# Antibody swaps against a stress-response A/B barrel protein

The target was the stress-response A/B barrel domain-containing protein from Chytriomycetaceae.

Target sequence (residues unprefixed): MVLIHTVAFTQLETATEAQIDAASAALSALAQSIESVEKVYFGRTFTTQRAKGYTHQLVVHLRGKDDLDVYAKHPEHVSVIQNHMVRIFDTANALAMDFEC

Starting antibody Fv (H: heavy, L: light, each numbered sequentially): VH: EVQLQESGPSLVKPSQTLSLTCSVTGDSVTRIRISWIRKFPGNKLEYMGYIRYSGKTRYHPSLKSRISITRDTSKNQHYLQLSSVTTEDTATYYCANTHLDYWGEGTLVTVSA VL: DIVLTQSPATLSVTPGDSVSLSCRASQSVSTALHWYQQKSHESPRLLIKYATKLQSGIPSRFSGSGSGTDFTLSINSVETEDFGMYFCQQDFVFPSTFGGGTKLEIK

Structure prediction before any mutation:
Amino acid sequence: MVLIHTVAFTQLETATEAQIDAASAALSALAQSIESVEKVYFGRTFTTQRAKGYTHQLVVHLRGKDDLDVYAKHPEHVSVIQNHMVRIFDTANALAMDFEC
Amino acid sequence: EVQLQESGPSLVKPSQTLSLTCSVTGDSVTRIRISWIRKFPGNKLEYMGYIRYSGKTRYHPSLKSRISITRDTSKNQHYLQLSSVTTEDTATYYCANTHLDYWGEGTLVTVSA
Amino acid sequence: DIVLTQSPATLSVTPGDSVSLSCRASQSVSTALHWYQQKSHESPRLLIKYATKLQSGIPSRFSGSGSGTDFTLSINSVETEDFGMYFCQQDFVFPSTFGGGTKLEIK
């Protein structure tokens, strides 16, 4: 059983390509620094007509739904949000969806 | 639900390689992490390392030079190898799933000349 | 490595007594602290996940509390099948570590 934790983000107009690349690297590093993280995928959508204005998708595989709270509060996760994501994405309107498989 | 069963020799000579197999069966055996844990005489538990379902591994630093955890996904089998064993490696060896809520029965491995 | 110190090492009780087992971490593990029972000749059994979450099939006389560095497993009215070893485990920081255990034995 794996939790599929999905978040869609809208890139702020002021975000630079370098900032996005740095965020991508920081998100990917969470698989090494947070024990509950199995895999991280992050990328720009190539389909835009049904994307509702979202530009990027994060997909995190967690060990299971019981891990979500510890993951969300983890200092490394909070650090990525504060140092990267809030500067380049509209985090207030981020869309999150979760399911186990 | 997941069932795990360890198998391998119960006696290994010093300097040899200890090799164990964990056979995994049951529901949802894909996308699980398999951990190896051993219990020493005196009831001390040591987390040895794991393999993620992606194939990536992490090993306890004290074992990193001697340990290898691998798998064969087509057989749902996971393997532990521990090289250059000494009598201090005598323990009951367990495999367990992602959250350590399902454990194998354990197998006692004695390292003796 | 995060050291988990369990106390007492041995707890001798009569069935019907209520007990508390302590686990102290050398640094914060948030709520990523889990409790196991191991009886003689058996594999460990997960009782409590994430400090307080009682696992399916575990009797309600078991409960857990704590966060950060100080954690407690409580057994309300010990039954004869409860005697054995109890371990705490953290998986917040790699490598995961176990406490030294508390032996619950009949008085």
């Amino acid at each position: 059983m794996v939790l599929i934790h999905t978040v869609a983000f809208t890139q702020l107009e002021t975000a630079t390509e370098a900032q996005i690349d740095a965020a991508s690297a920081a998100l990917s590093a969470l698989a090494q620094s947070i024990e509950s993280v199995e895999k991280v995928y992050f990328g720009r959508t190539f389909t835009t007509q049904r994307a509702k204005g979202y530009t990027h998708q994060l997909v995190v595989h967690l060990r299971g739904k019981d891990d979500l709270d510890v993951y969300a509060k983890h200092p490394e996760h909070v650090s990525v949000i504060q140092n990267h994501m809030v500067r380049i994405f509209d985090t207030a309107n981020a869309l999150a969806m979760d399911f186990e498989c | 639900e997941v069932q795990l069963q360890e198998s391998g020799p119960s006696l290994v000579k010093p300097s040899q390689t200890l090799s164990l197999t964990c056979s995994v069966t049951g529901d949802s055996v894909t996308r699980i992490r398999i951990s190896w844990i051993r219990k020493f005489p005196g009831n001390k538990l040591e987390y040895m390392g794991y393999i993620r379902y992606s194939g990536k591994t992490r090993y306890h630093p004290s074992l990193k030079s001697r340990i290898s955890i691998t798998r064969d996904t087509s057989k749902n089998q996971h393997y532990l190898q521990l090289s250059s064993v000494t009598t201090e490696d005598t323990a009951t060896y367990y495999c367990a799933n992602t959250h350590l809520d399902y454990w194998g029965e354990g197998t006692l491995v004695t390292v003796s000349a | 490595d995060i050291v988990l110190t369990q106390s007492p090492a041995t707890l001798s009780v009569t069935p019907g007594d209520s007990v508390s087992l302590s686990c102290r971490a050398s640094q914060s593990v948030s709520t990523a602290l889990h409790w196991y029972q191991q009886k003689s000749h058996e594999s460990p059994r997960l009782l409590i996940k994430y400090a307080t979450k009682l696992q399916s099939g575990i009797p309600s006389r078991f409960s857990g509390s704590g966060s950060g560095t100080d954690f407690t497993l409580s057994i309300n009215s010990v039954e004869t099948e409860d005697f054995g070893m109890y371990f705490c485990q953290q998986d917040f920081v790699f490598p995961s570590t176990f406490g030294g255990g508390t032996k619950l034995e009949i008085k």

All structures and binding effects here were computed predictions, untested by experiment.

## 1. CDR-H1 and CDR-L3

Together, H:T30→S and L:F92→Y were expected to make little difference, so the start remained the working design. Neither residue at H:30 held a steady contact. Both rings at L:92 lay against V70 and H74, suggesting that the extra hydroxyl added little.

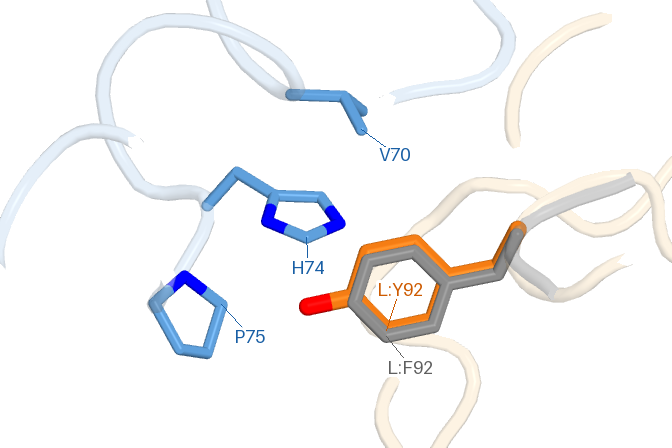
L:F92→Y beside V70, H74 and P75, with the old side chain gray, the new one orange and target residues blue. Only one of the repeated predictions is pictured each time, with dashes for its possible hydrogen bonds; a bond that most other predictions lack is treated as absent in the text.

## 2. CDR-H2 and CDR-L3

H:R58→N, L:D91→R and L:F94→N were jointly expected to help and were carried forward. The pose shifted. H:58 lost its salt bridge to E35 and hydrogen bond to the Q32 backbone, but L:R91 now paired with E35, and L:N94 bonded to that backbone. L:91 gave up a salt bridge to R63, leaving like charges close together. The new contacts may have outweighed that repulsion.

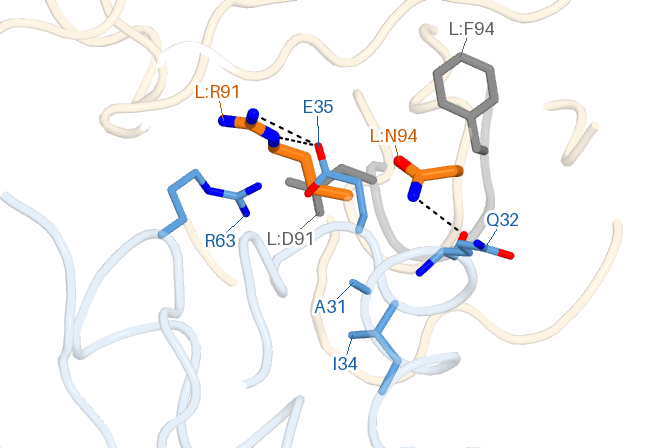
L:F94→N and L:D91→R with Q32, E35 and R63.

## 3. CDR-H2, CDR-L2 and CDR-L3

Combining H:R52→S, L:Y50→L and L:F92→P was expected to hurt badly. H:R52 had bonded to the E38 backbone, L:Y50 to D67, and L:F92 had covered V70, H74 and P75. The variant could not be placed reliably. Lost reach, lost rings or proline's constrained backbone could each have contributed.

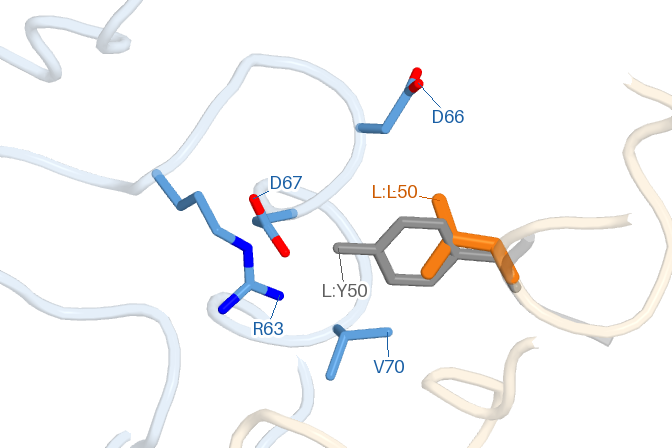
L:Y50→L laid onto the earlier design's pose, near R63, D66, D67 and V70.

## 4. Arginine in CDR-H1

On its own, H:R33→S was expected to hurt greatly. Arginine had formed a salt bridge with E38 and hydrogen bonds to the M1 and R63 backbones. Short, neutral serine probably could not replace these links, and no dependable pose emerged.

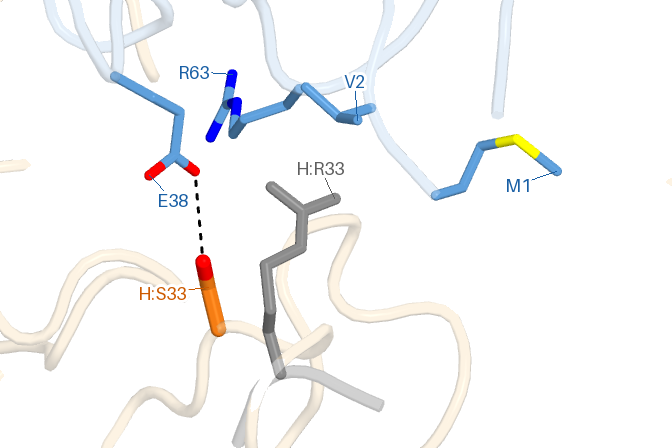
H:R33→S with M1, V2, E38 and R63.

## 5. Valine in CDR-L3

The swap L:V93→T was expected to help and joined the working design. Valine had only grazed S33, E35 and H74, whereas threonine hydrogen-bonded to H74. Neighboring L:N94 also settled against S33. Threonine apparently supplied a useful polar group while keeping valine's branched shape.

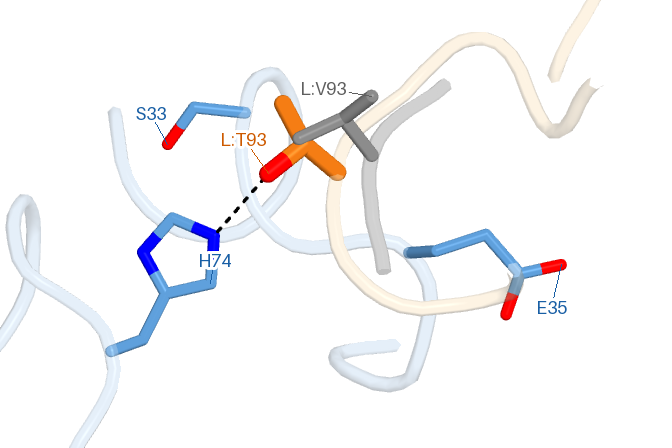
L:V93→T beside S33, E35 and H74.

## 6. Threonine in CDR-L3

At the same position, L:T93→K was expected to hurt, so threonine stayed. Lysine lost the H74 bond and merely brushed S33 and E35. Alongside the valine result, this suggested that a well-placed hydroxyl mattered more than polarity alone.

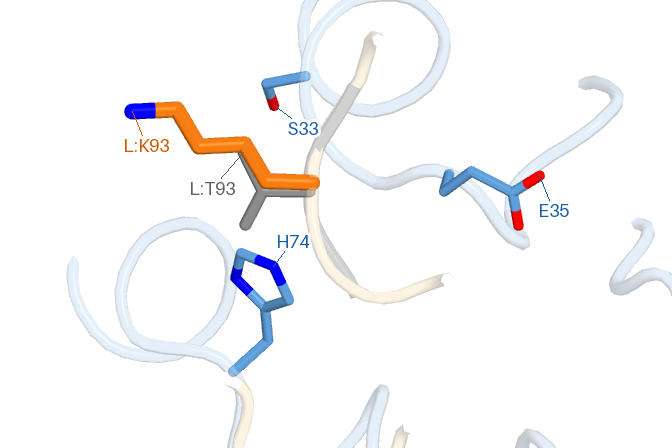
L:T93→K near S33, E35 and H74.

## 7. Threonine in CDR-L1

Little change was expected from L:T31→I, and it was not kept. Isoleucine rested on V70, which threonine had hardly reached, but L:A32 lost its own V70 contact. One hydrophobic contact may simply have replaced another.

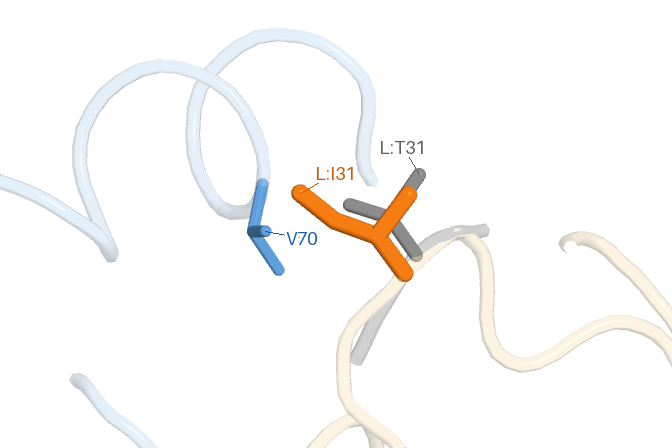
L:T31→I next to V70.

## 8. CDR-L2 and CDR-L3

This trial combined L:Y50→P, L:F92→Y and L:T93→I, and was expected to hurt severely. No reliable pose was found. Proline could not reproduce the L:Y50 hydrogen bond to D67, nor isoleucine the L:T93 bond to H74. These seemed likelier causes than the conservative L:92 swap, though none was isolated.

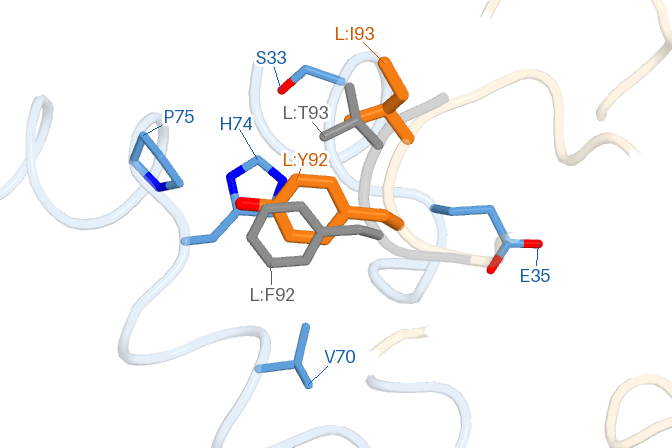
L:F92→Y and L:T93→I with S33, E35, V70, H74 and P75.

## 9. Arginine in CDR-L3

The reversal L:R91→D was expected to hurt sharply. Arginine had lain against E35 and R63, forming a salt bridge with E35; with aspartate, the antibody had no convincing placement. Although aspartate had paired with R63 at the start, in the shifted interface it probably faced repulsion from E35.

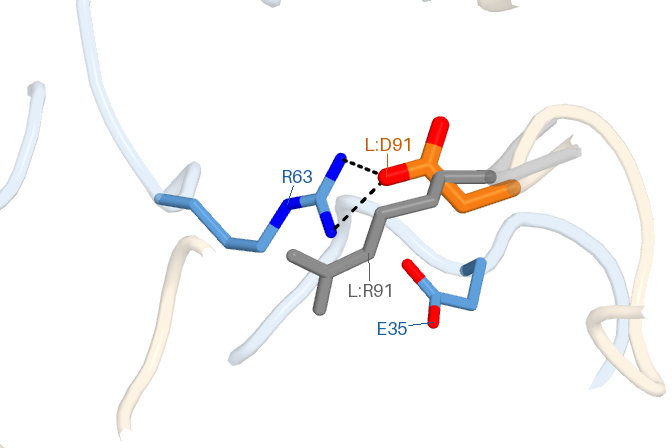
L:R91→D with E35 and R63.

## 10. CDR-H2, CDR-H3 and CDR-L3

As a group, H:Y53→F, H:H99→N and L:S96→F were expected to hurt greatly. H:Y53 had no steady contact at this stage, H:H99 leaned on R63, and L:S96 touched E35. A bulky ring might have crowded E35, but without a trustworthy pose the cause remained open.

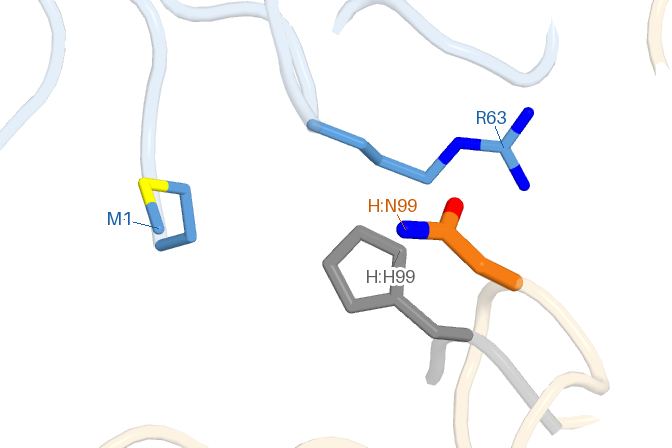
H:H99→N near M1 and R63.

## 11. CDR-H3 and CDR-L3

H:H99→Y with L:F92→Y was expected to help, and both entered the working design. H:Y99 kept the R63 contact and added hydrogen bonds to the M1 and R63 backbones. L:Y92 still covered V70, H74 and P75 but lost a backbone hydrogen bond to H74. Elsewhere, H:R33 gained a salt bridge to E35. This trial alone could not divide the credit.

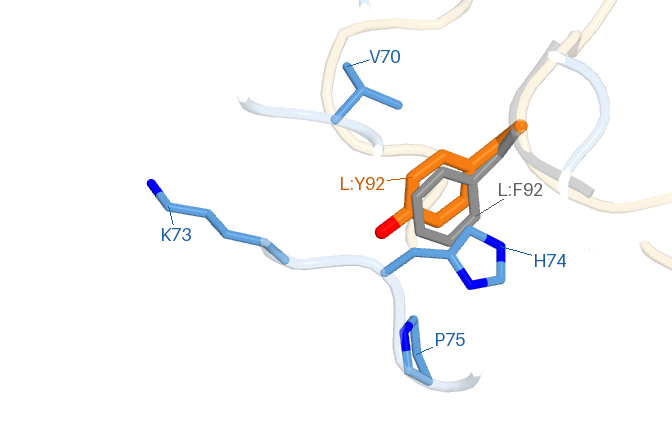
L:F92→Y against V70, K73, H74 and P75.

## 12. Tyrosine in CDR-H3

Undoing one of those swaps with H:Y99→H was expected to hurt badly. Histidine retained the R63 contacts but lost the M1 bond, and H:R33 let go of E35. Tyrosine therefore mattered in this setting, perhaps through its longer reach and its influence on H:R33.

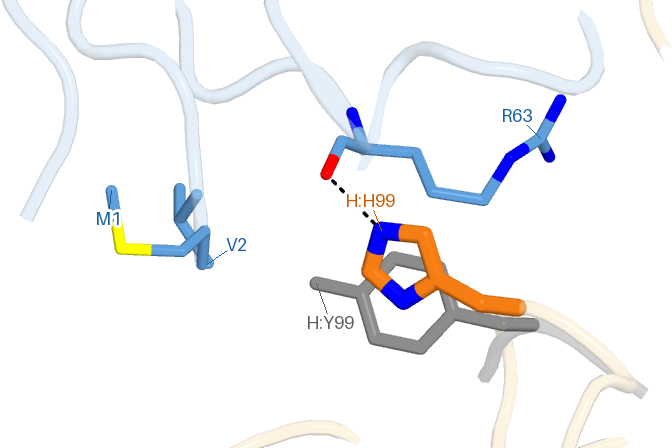
H:Y99→H with M1, V2 and R63.

## 13. CDR-H1 revisited

Repeated in the updated working design, H:R33→S was again expected to hurt severely. Arginine had been bridging both E35 and E38, and serine left no credible pose. A long, positive side chain seemed necessary at this acidic patch.

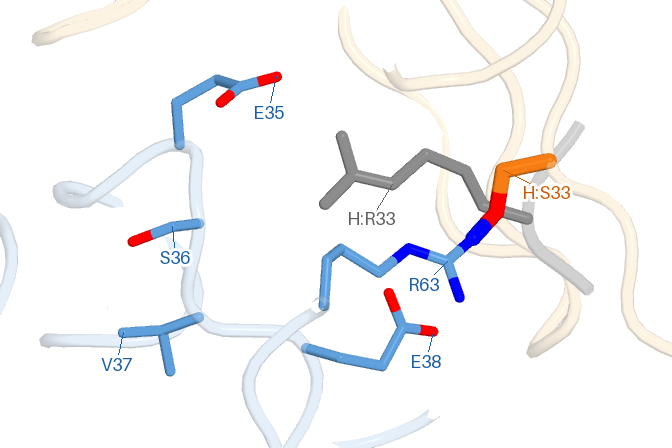
H:R33→S near E35, E38 and R63.

## 14. Charges and a ring

H:K56→E, L:R91→D and L:Y92→F together were expected to hurt greatly. The complex could not be modeled reliably. H:K56 had made no steady contact, and phenylalanine had previously fitted at L:92. Losing the L:R91 salt bridge to E35 was the likeliest cause, given trial 9.

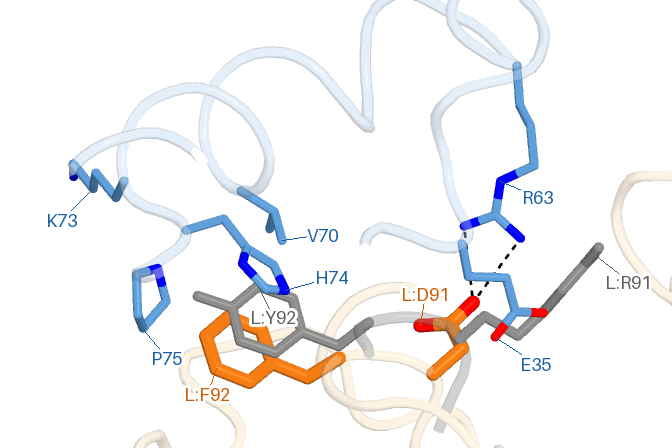
L:Y92→F and L:R91→D with E35, R63, V70 and H74.

## 15. CDR-H2 and CDR-L1

Pairing H:N58→S with L:T31→N was expected to hurt considerably. By now H:N58 hydrogen-bonded to Q32 and to the A31 and Q32 backbones. Serine held no steady contact, and H:T57 also lost its Q32 bond. Since either residue at L:31 only skimmed V70, shortening H:58 seemed the likelier problem.

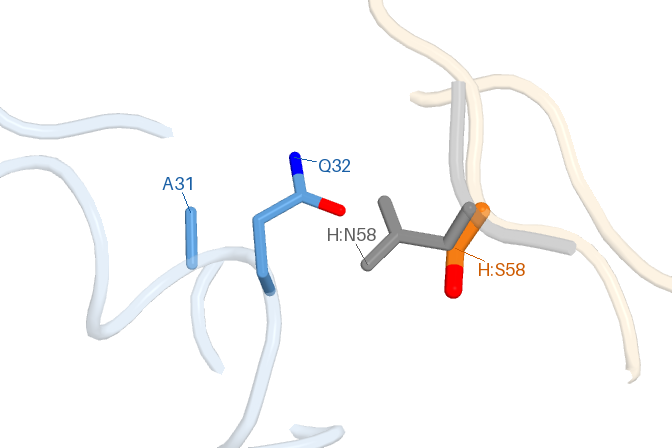
H:N58→S beside A31 and Q32.

## 16. CDR-H1 and CDR-H2

The swaps H:R33→N and H:Y53→N were expected to hurt badly. H:N33 scarcely reached E38, and both salt bridges vanished. H:Y53 had rested on E38 and K39 and bonded to target H61, whereas asparagine made no lasting contact. Small amides apparently could not stand in for the charge and ring together.

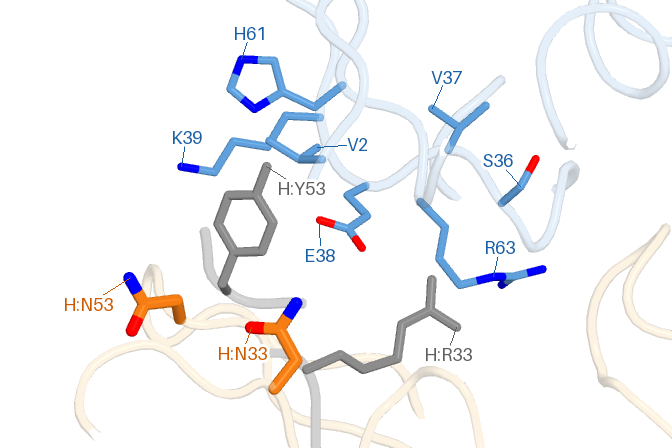
H:R33→N and H:Y53→N with target E38, K39, H61 and R63.

## 17. Threonine in CDR-H3

By itself, H:T98→V was expected to hurt greatly. Both residues sat against R63, so their direct contacts did not explain the result. However, H:R33 traded its E35 bonds for contacts with M1, V2 and R63. The threonine hydroxyl may have helped organize that network.

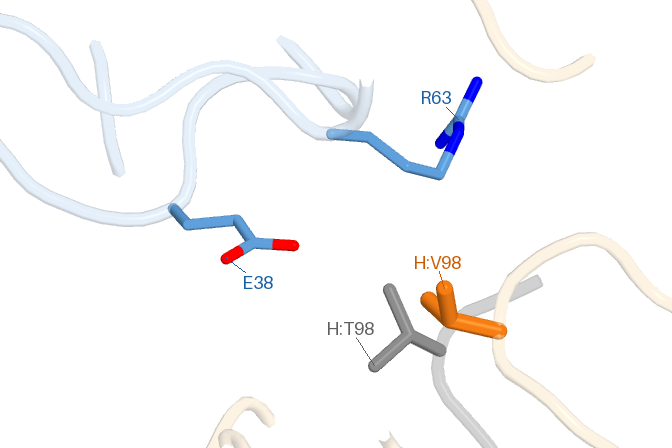
H:T98→V near E38 and R63.

## 18. Hydroxyls in CDR-H2 and CDR-L1

H:Y50→F plus L:S30→L was expected to hurt severely. H:50 lost faint contacts with A31 and E35, while L:30 went from grazing V70 to resting on K73. Elsewhere, H:Y47 lost its bond to E35, H:T57 its bond to Q32, and H:Y53 its K39 contact. These indirect losses may have outweighed the added contacts, but neither swap was isolated.

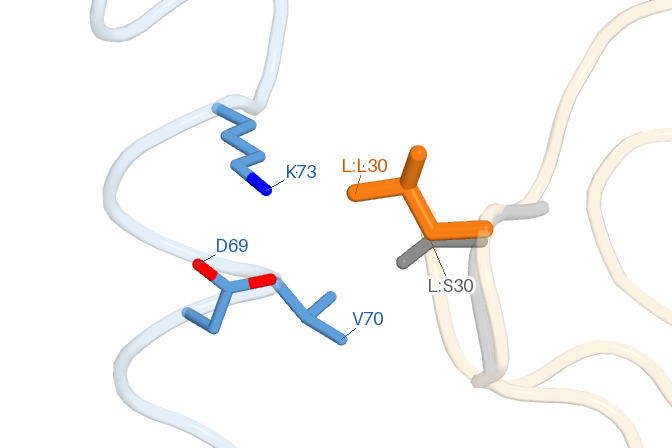
L:S30→L beside D69, V70 and K73.

## What this target wants from a binder

The best design was the one from trial 11, predicted to bind far better than the start. It carried H:R58→N, H:H99→Y, L:D91→R, L:F92→Y, L:V93→T and L:F94→N.

Final sequence: VH: EVQLQESGPSLVKPSQTLSLTCSVTGDSVTRIRISWIRKFPGNKLEYMGYIRYSGKTNYHPSLKSRISITRDTSKNQHYLQLSSVTTEDTATYYCANTYLDYWGEGTLVTVSA VL: DIVLTQSPATLSVTPGDSVSLSCRASQSVSTALHWYQQKSHESPRLLIKYATKLQSGIPSRFSGSGSGTDFTLSINSVETEDFGMYFCQQRYTNPSTFGGGTKLEIK

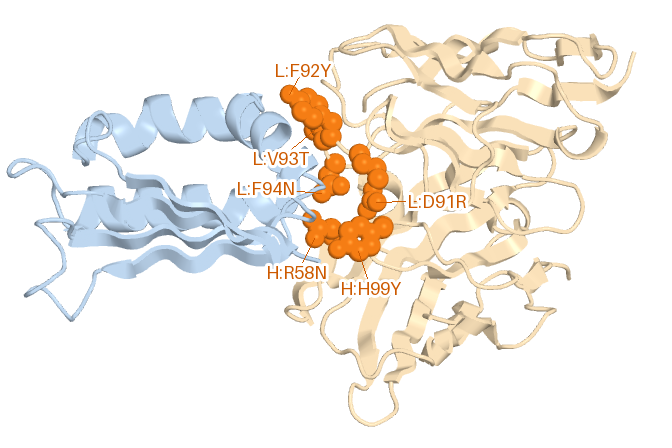
The final complex, with the target pale blue, the binder pale orange and side chains differing from the start as orange spheres.

The predictions favored long, positive side chains at the acidic patch: H:R33 for E35 and E38, and L:R91 for E35, even with R63 nearby. Around them, they favored aromatic residues, with H:Y99 reaching M1 and R63, and tyrosine or phenylalanine at L:92 covering V70, H74 and P75. Threonine suited both L:93, where it bonded to H74, and H:98, beside R63.

Evidence from combined swaps was less direct, but supported asparagines at H:58 and L:94 near Q32, H:Y53 against E38 and K39, and L:Y50 against D66 and D67.

The predictions argued against shortening H:R33, returning an acid to L:91 or histidine to H:99, and removing the hydroxyl at L:93 or H:98. Extra hydrophobic bulk in CDR-L1 showed no predicted benefit in the designs tried.